# Mutating a minibinder against an Alcaligenaceae thioesterase

The target is a thioesterase from Alcaligenaceae, possibly a single domain of it: MDNFCLPADLAGSFSNGIHSFSFAMRWGDMDMLGHLNNTVYFRAMEEARIEFINAIRPYFEAGTGVVVGHLSCDFLRPMNYPGNALVMHELTRIGRSSMEHKITIEKEGEPGVVYASARSVLVLSNLATGRSCSWSEQMREVIQQLFSQD

The starting binder has 93 residues: GTVTVEVTLDSENGIVTVKVTVDDEGDHNEVDQEFNYWDIWSMEVTVYEDDLTVKVEVERDLDEGTLTVTVYVDKEKNGVLDPDPVAVIVLHQ

Structure prediction before any mutation:
């Protein structure tokens, strides 16, 4: 069984098992009231998860991939340009075919101020049939090691 | 009170827009928000705006090419969602 090593380009993305992704807002991302459009929050969350999914992609069997089975999101307060949205993923559960995260969205420079709170269920799937697939033991170990990084 | 729900789909960009209006004894409250459902099979979003709590559920049926949008609101403006949805709308992509 191969040992998992965190890719060097992700070394700064994890702290205490939490994956952090900085998403630069643009002026055009604001709605008429000067608030970050809700659609941009979803894009930021997508870019964040692509980063850590790519770290585990080498362990996927051919023809499989991860889809978002469920996403819940509470939009708690409006975020304003300028600045960076900080998307944080914390692994909360690994099921047979799924991994679940608590997601917190803050603004860089404002630690502890939560703008949106979300939960995702990512499902390993056969891309041709759409059916879920079970994690191998190796995949489960890699996911656990990834979200245990300092 | 009167509750009005309007749901609009932009399937090219993967955006669903939900507008909820509550008119009650001269009070007017509304939530008008859009959500990106692209690449998400099931979505649940809660918005707290204009004294309303609105929950929107979006379920995709890839075999039938449909989105089912279910909307809940706290008609009493007390932060407690009514147990029954105010709208269930099926949209074709």
């Amino acid at each position: 069984m191969d040992n998992f090593c965190l890719p060097a380009d992700l070394a700064g993305s994890f702290s205490n098992g939490i994956h952090s992704f900085s998403f630069a807002m643009r002026w055009g991302d604001m709605d008429m009231l000067g608030h970050l459009n809700n659609t941009v929050y979803f894009r930021a969350m997508e870019e964040a998860r692509i980063e850590f999914i790519n770290a585990i992609r080498p362990y996927f069997e051919a023809g499989t991939g991860v889809v978002v089975g469920h996403l819940s999101c509470d939009f708690l307060r409006p975020m304003n340009y300028p600045g960076n949205a900080l998307v944080m993923h914390e692994l909360t559960r690994i099921g047979r075919s799924s991994m679940e995260h608590k997601i917190t969205i803050e603004k860089e420079g404002e630690p502890g101020v939560v703008y949106a709170s979300a939960r995702s269920v990512l499902v390993l799937s056969n891309l041709a049939t759409g059916r879920s697939c079970s994690w191998s033991e190796q995949m489960r170990e890699v996911i656990q090691q990834l979200f245990s990084q300092d | 009170g009167t509750v009005t729900v309007e749901v609009t789909l932009d399937s090219e960009n993967g955006i669903v827009t939900v507008k909820v209006t509550v008119d009650d004894e001269g009070d007017h409250n509304e939530v008008d928000q859009e959500f990106n459902y692209w690449d998400i099979w099931s979505m649940e979003v809660t918005v707290y705006e204009d004294d309303l709590t609105v929950k929107v559920e979006v379920e995709r049926d890839l075999d039938e090419g449909t989105l089912t949008v279910t909307v809940y609101v706290d008609k009493e403006k007390n932060g407690v969602l009514d147990p029954d949805p105010v709208a269930v709308i099926v949209l074709h992509q």

The site combines a target strand, V67 to F75, and the loop residue L76 with a helical surface that includes N38, T39, F42 and E46. Binder S42, E44 and T46, in strand 4, pair with the target strand through backbone hydrogen bonds, while binder strand 3 lies against the helical surface.

All structures and effects described here are computed, and none has been confirmed by experiment. Each design is compared with the working design, the best one up to that point.

## Design 1: M43Y

Is M43Y expected to increase the binder's affinity for the target?

Result: Yes, a large increase is expected.

Binder position 43, in strand 4, rests against target F42 as either methionine or tyrosine. An aromatic ring may fit that phenylalanine better than a flexible chain does. Elsewhere, binder Q33 gains packing against target N38, and binder Y48 gains contact with target D74 and a backbone hydrogen bond to F75. Binder W41 loses contact with target G69. M43Y is carried forward.

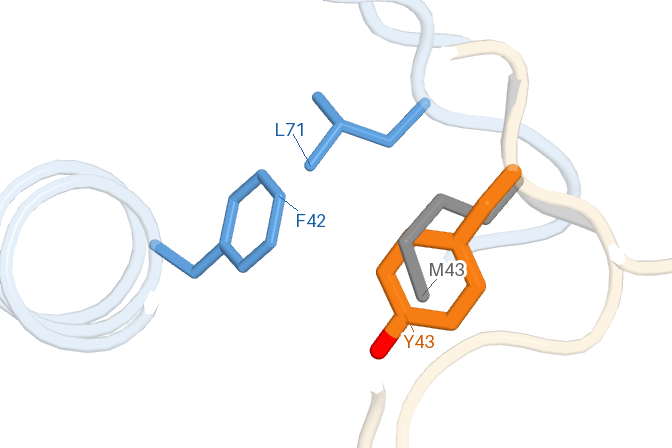
M43Y beside target F42 and L71, with the old side chain gray, the new one orange and target residues blue. Only one of the repeated predictions is pictured each time, with dashes for its possible hydrogen bonds; only those that persist from model to model count as bonds in the text.

## Design 2: E49Q

In brief, what is the expected effect of E49Q on binding?

Result: It is expected to enhance binding.

Binder position 49, in strand 4, has no stable target contact before or after. Removing a negative charge from an acidic binder may help, but the contacts do not explain the gain. E49Q joins the working design.

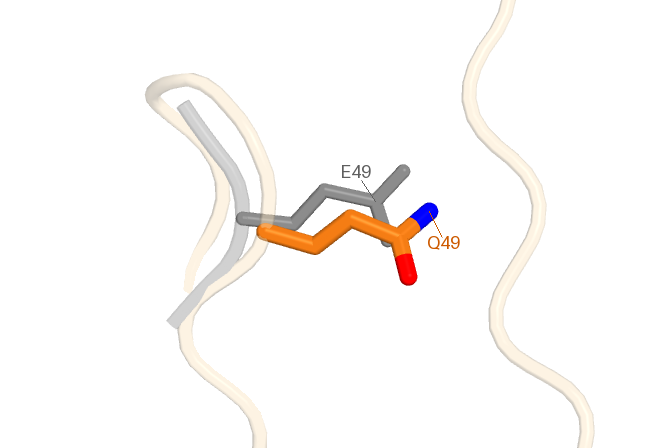
E49Q, with no target residue near enough to draw.

## Design 3: E34A

Would you categorise E34A as affinity-enhancing, affinity-reducing or affinity-neutral?

Result: Predicted to be affinity-reducing.

Binder E34, in strand 3, lies against target T39 and forms a backbone hydrogen bond to N38. Alanine keeps the bond but loses the T39 contact, and binder I40 loses contact with target H70. The glutamate side chain seems to contribute something that a methyl group cannot, so E34 stays.

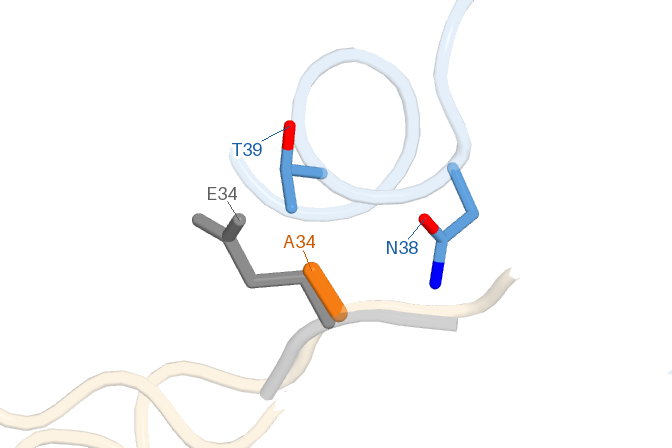
E34A beside target N38 and T39.

## Design 4: Q33L+T53I

Is Q33L+T53I expected to increase affinity?

Result: Yes, an increase is expected.

In strand 3, binder Q33 both hydrogen-bonds to target N38 and packs against it. Leucine keeps only the packing, so that bond appears dispensable. Binder position 53, in strand 5, has no stable target contact as either residue. Both mutations add hydrophobic character, but neither can be credited alone. Both are kept.

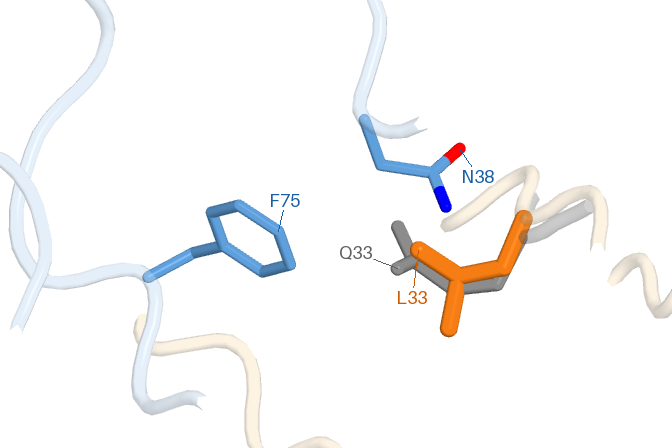
Q33L with target N38 and F75.

## Design 5: W41R

What effect should W41R have on binding?

Result: It is expected to have essentially no effect.

Binder W41, in a loop, leans on target V67, whereas arginine only grazes V68 and G69. This suggests that the large ring contributes little. The working design keeps W41.

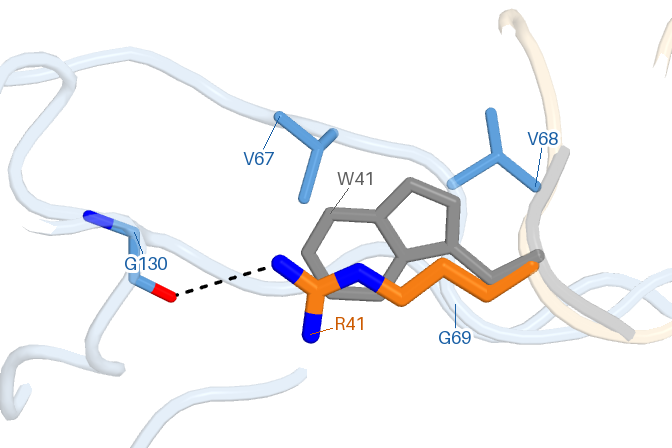
W41R with target V67, V68, G69 and G130.

## Design 6: F35I

Is F35I likely to be affinity-enhancing, affinity-reducing or affinity-neutral?

Result: Predicted to be strongly affinity-reducing.

Binder F35, in strand 3, sits against target F42. With isoleucine, the binder cannot be placed reliably, so its new contacts are unknown. A branched aliphatic side chain may be a poor substitute for a flat phenyl ring here. F35 stays.

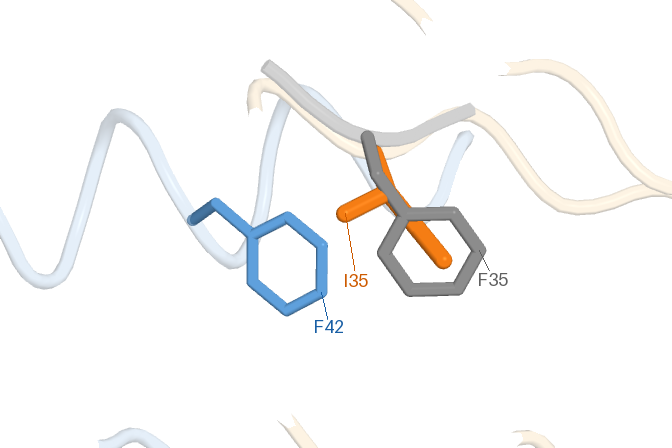
F35I near target F42, with the variant laid onto the working design's pose.

## Design 7: L62P

Is L62P expected to raise affinity?

Result: No; no appreciable change is expected.

Binder position 62 makes no lasting target contact as leucine or proline. Its loop presumably accommodates proline's restricted backbone. The mutation is not kept.

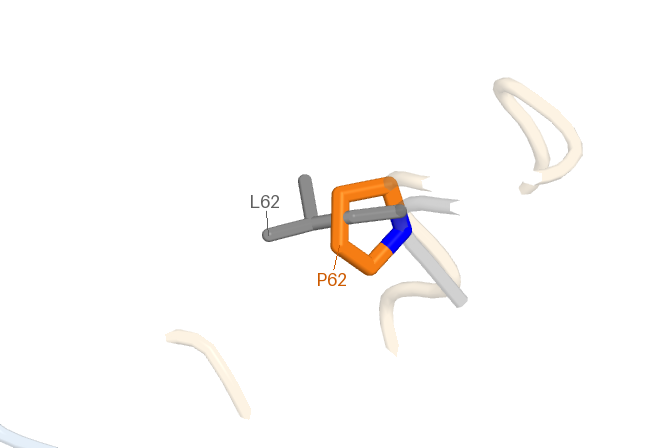
L62P, with no target residue close enough to show.

## Design 8: N29Q+V86I

What is the expected effect of N29Q+V86I?

Result: Binding is expected to stay about the same.

Binder positions 29, in strand 3, and 86, in strand 7, each gain a carbon while keeping their chemical character. Neither engages the target consistently before or after, and neither mutation is adopted.

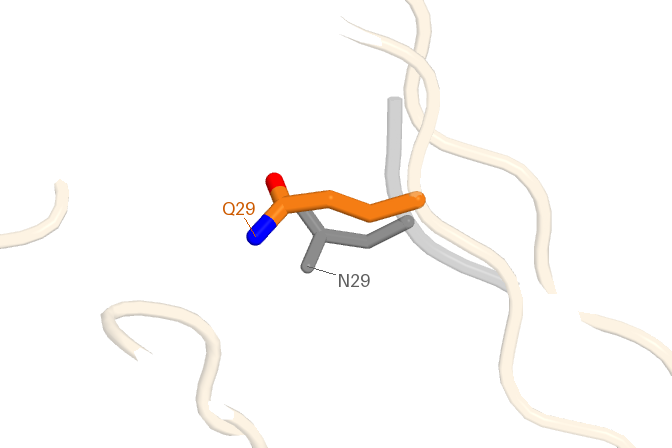
N29Q, with no target residue within drawing range.

## Design 9: E57K

Which category fits E57K: affinity-enhancing, affinity-reducing or affinity-neutral?

Result: Predicted to be affinity-neutral.

This reverses a charge in binder strand 5, where neither side chain has a stable target partner. Simply making the binder less negative is apparently not enough. E57 stays.

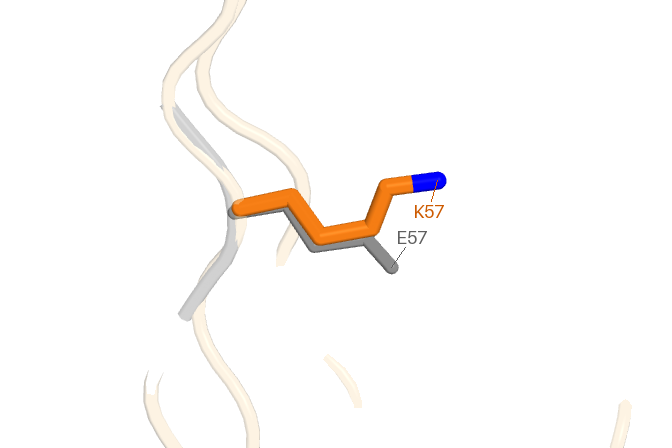
E57K, with no target residue near enough to appear.

## Design 10: D32S

Is D32S expected to strengthen binding?

Result: No; about the same affinity is expected.

Aspartate and serine at this binder strand 3 position both just brush target N38. Binder F35 also loses its packing against target F42, so that contact can lapse without a clear predicted cost. D32S is not carried forward.

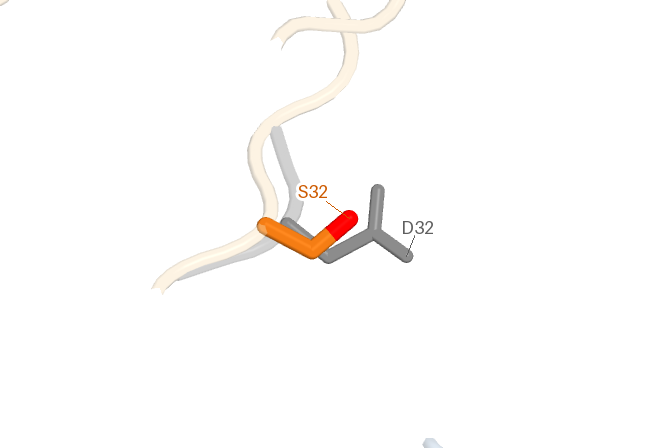
D32S, with no target residue close enough to draw.

## Design 11: Y43R+E44D

In short, what should Y43R+E44D do to binding?

Result: It is expected to diminish binding greatly.

In the working design, binder Y43 nestles against target F42 and L71. Its strand 4 neighbour E44 contacts target S72 and pairs with the backbone of L71 and C73. The variant has no reliable placement. Arginine may put charge on a hydrophobic patch, and aspartate generally suits strands poorly, but their effects cannot be separated. Both are dropped.

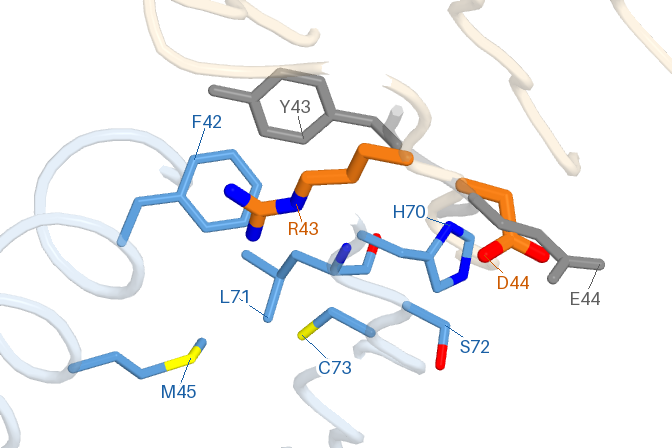
Y43R+E44D laid onto the working design's pose, with target F42, M45, H70, L71, S72 and C73.

## Design 12: E34Y+Y48A

How would you categorise the effect of E34Y+Y48A on affinity: enhancing, reducing or neutral?

Result: Predicted to be strongly affinity-reducing.

Tyrosine at binder position 34 keeps contact with target T39 and reaches target F42 and R43, but the backbone hydrogen bond to N38 disappears. Binder V45 also gains contact with target F42.

In strand 4, binder Y48 lies against target D74 and L76 and pairs with the F75 backbone, whereas alanine only skims C73 and F75. The losses plausibly outweigh the new packing, though either mutation could be responsible. Neither is kept.

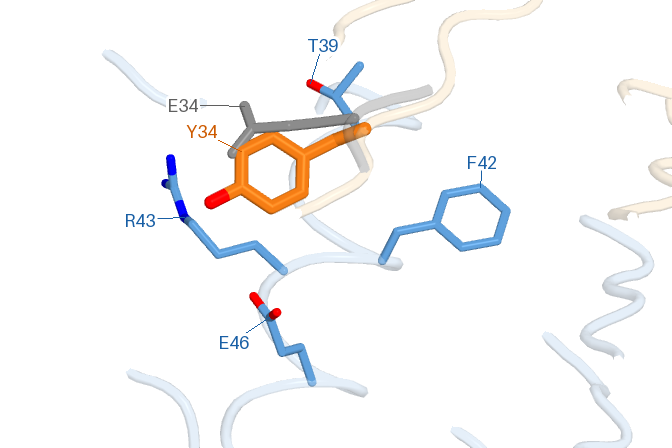
E34Y with target T39, F42, R43 and E46, the old binder laid onto the new pose.

## Design 13: Y43E

Is Y43E expected to increase affinity?

Result: No; a large decrease is expected.

Glutamate at binder position 43 hardly reaches target F42 and L71, which tyrosine packs against, and binder F35 loses its F42 contact too. As with the arginine variant, a charged side chain seems ill suited to this nonpolar patch. Y43 stays.

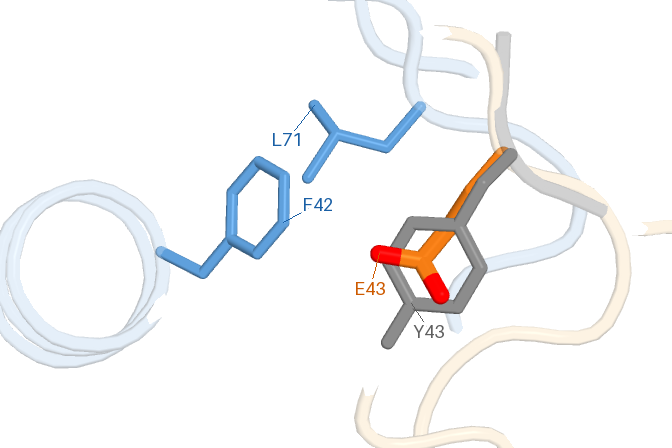
Y43E beside target F42 and L71.

## Design 14: F35H+Y43M

What is the expected effect of F35H+Y43M on binding?

Result: It is expected to diminish binding greatly.

Binder H35 holds no stable target contact, and M43 keeps target F42 but loses L71. Binder L33 shifts from target N38 to F42, binder V45 also meets F42, and binder D39 gains a backbone hydrogen bond to target V68. These additions apparently cannot replace the phenylalanine and tyrosine rings, though each mutation's share is unknown. Both are discarded.

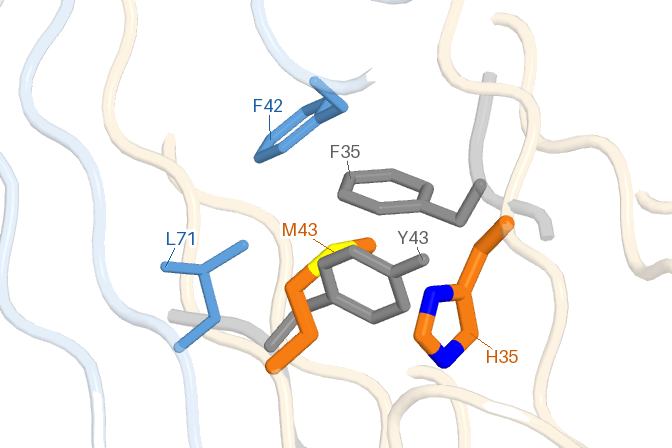
F35H+Y43M with target F42 and L71.

## Design 15: D32L+F35W

Would you call D32L+F35W affinity-enhancing, affinity-reducing or affinity-neutral?

Result: Predicted to be strongly affinity-reducing.

Binder position 32 still only grazes target N38. Tryptophan at binder position 35 loses the packing against target F42, while binder V45 gains it. The larger ring may not fit where phenylalanine does, although D32L could also contribute. Neither is adopted.

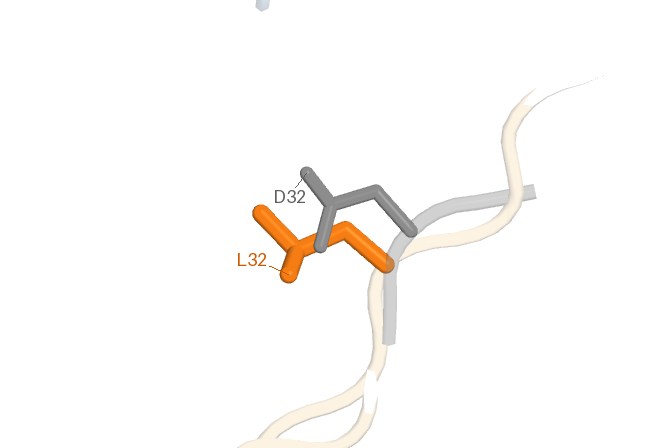
D32L, with no target residue near enough to show.

## Design 16: E34F

Is E34F expected to improve affinity?

Result: No; a decrease is expected.

Phenylalanine at binder position 34 preserves both the backbone hydrogen bond to target N38 and the packing against T39, so those contacts alone do not account for glutamate's advantage. Binder F35 loses contact with target F42, but D32S tolerates that same loss. Since alanine also fares worse, glutamate's charge or polarity may matter. E34 stays.

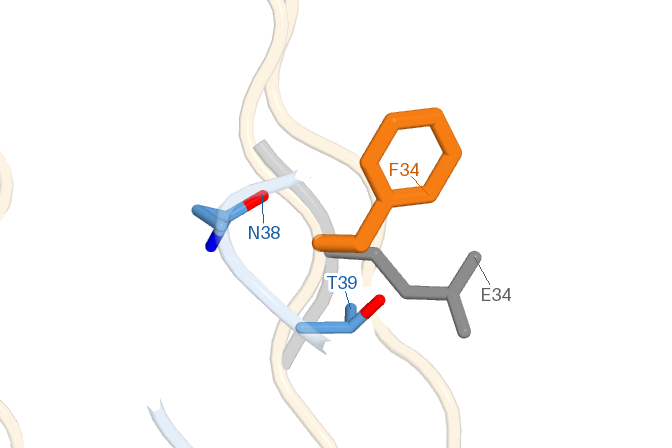
E34F beside target N38 and T39.

## The final design: Q33L+M43Y+E49Q+T53I

The best design overall is design 4: GTVTVEVTLDSENGIVTVKVTVDDEGDHNEVDLEFNYWDIWSYEVTVYQDDLIVKVEVERDLDEGTLTVTVYVDKEKNGVLDPDPVAVIVLHQ

It is predicted to bind far better than the starting binder, and its interface is modelled with confidence.

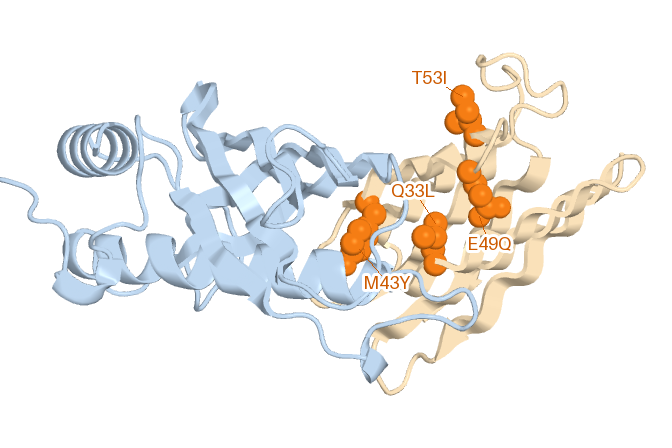
The final complex, with the target pale blue, the binder pale orange and the side chains that differ from the start as orange spheres.

## What this target wants from a binder

The predictions favor a binder strand that pairs with target G69, L71, C73 and F75 through the backbones of binder S42, E44, T46 and Y48. Nonpolar and aromatic side chains flank this pairing: binder I40 against target V68 and L71, V45 against target F75, and Y48 against target D74 and L76.

The clearest predicted preferences surround target F42. Binder position 43 favors tyrosine over methionine or a charged residue. Position 35 favors phenylalanine: every design replacing it fares far worse, though only isoleucine is tried alone. Beside target N38 and T39, binder position 34 favors glutamate. Binder L33 and I53 are favored as a pair, and Q49 helps for reasons the contacts do not reveal.

The predictions argue against charge at binder position 43, hydrophobic replacements for E34 and, less certainly, trimming Y48. The neutral designs, at binder positions 29, 32, 41, 57, 62 and 86, suggest some tolerance there but offer no predicted gain.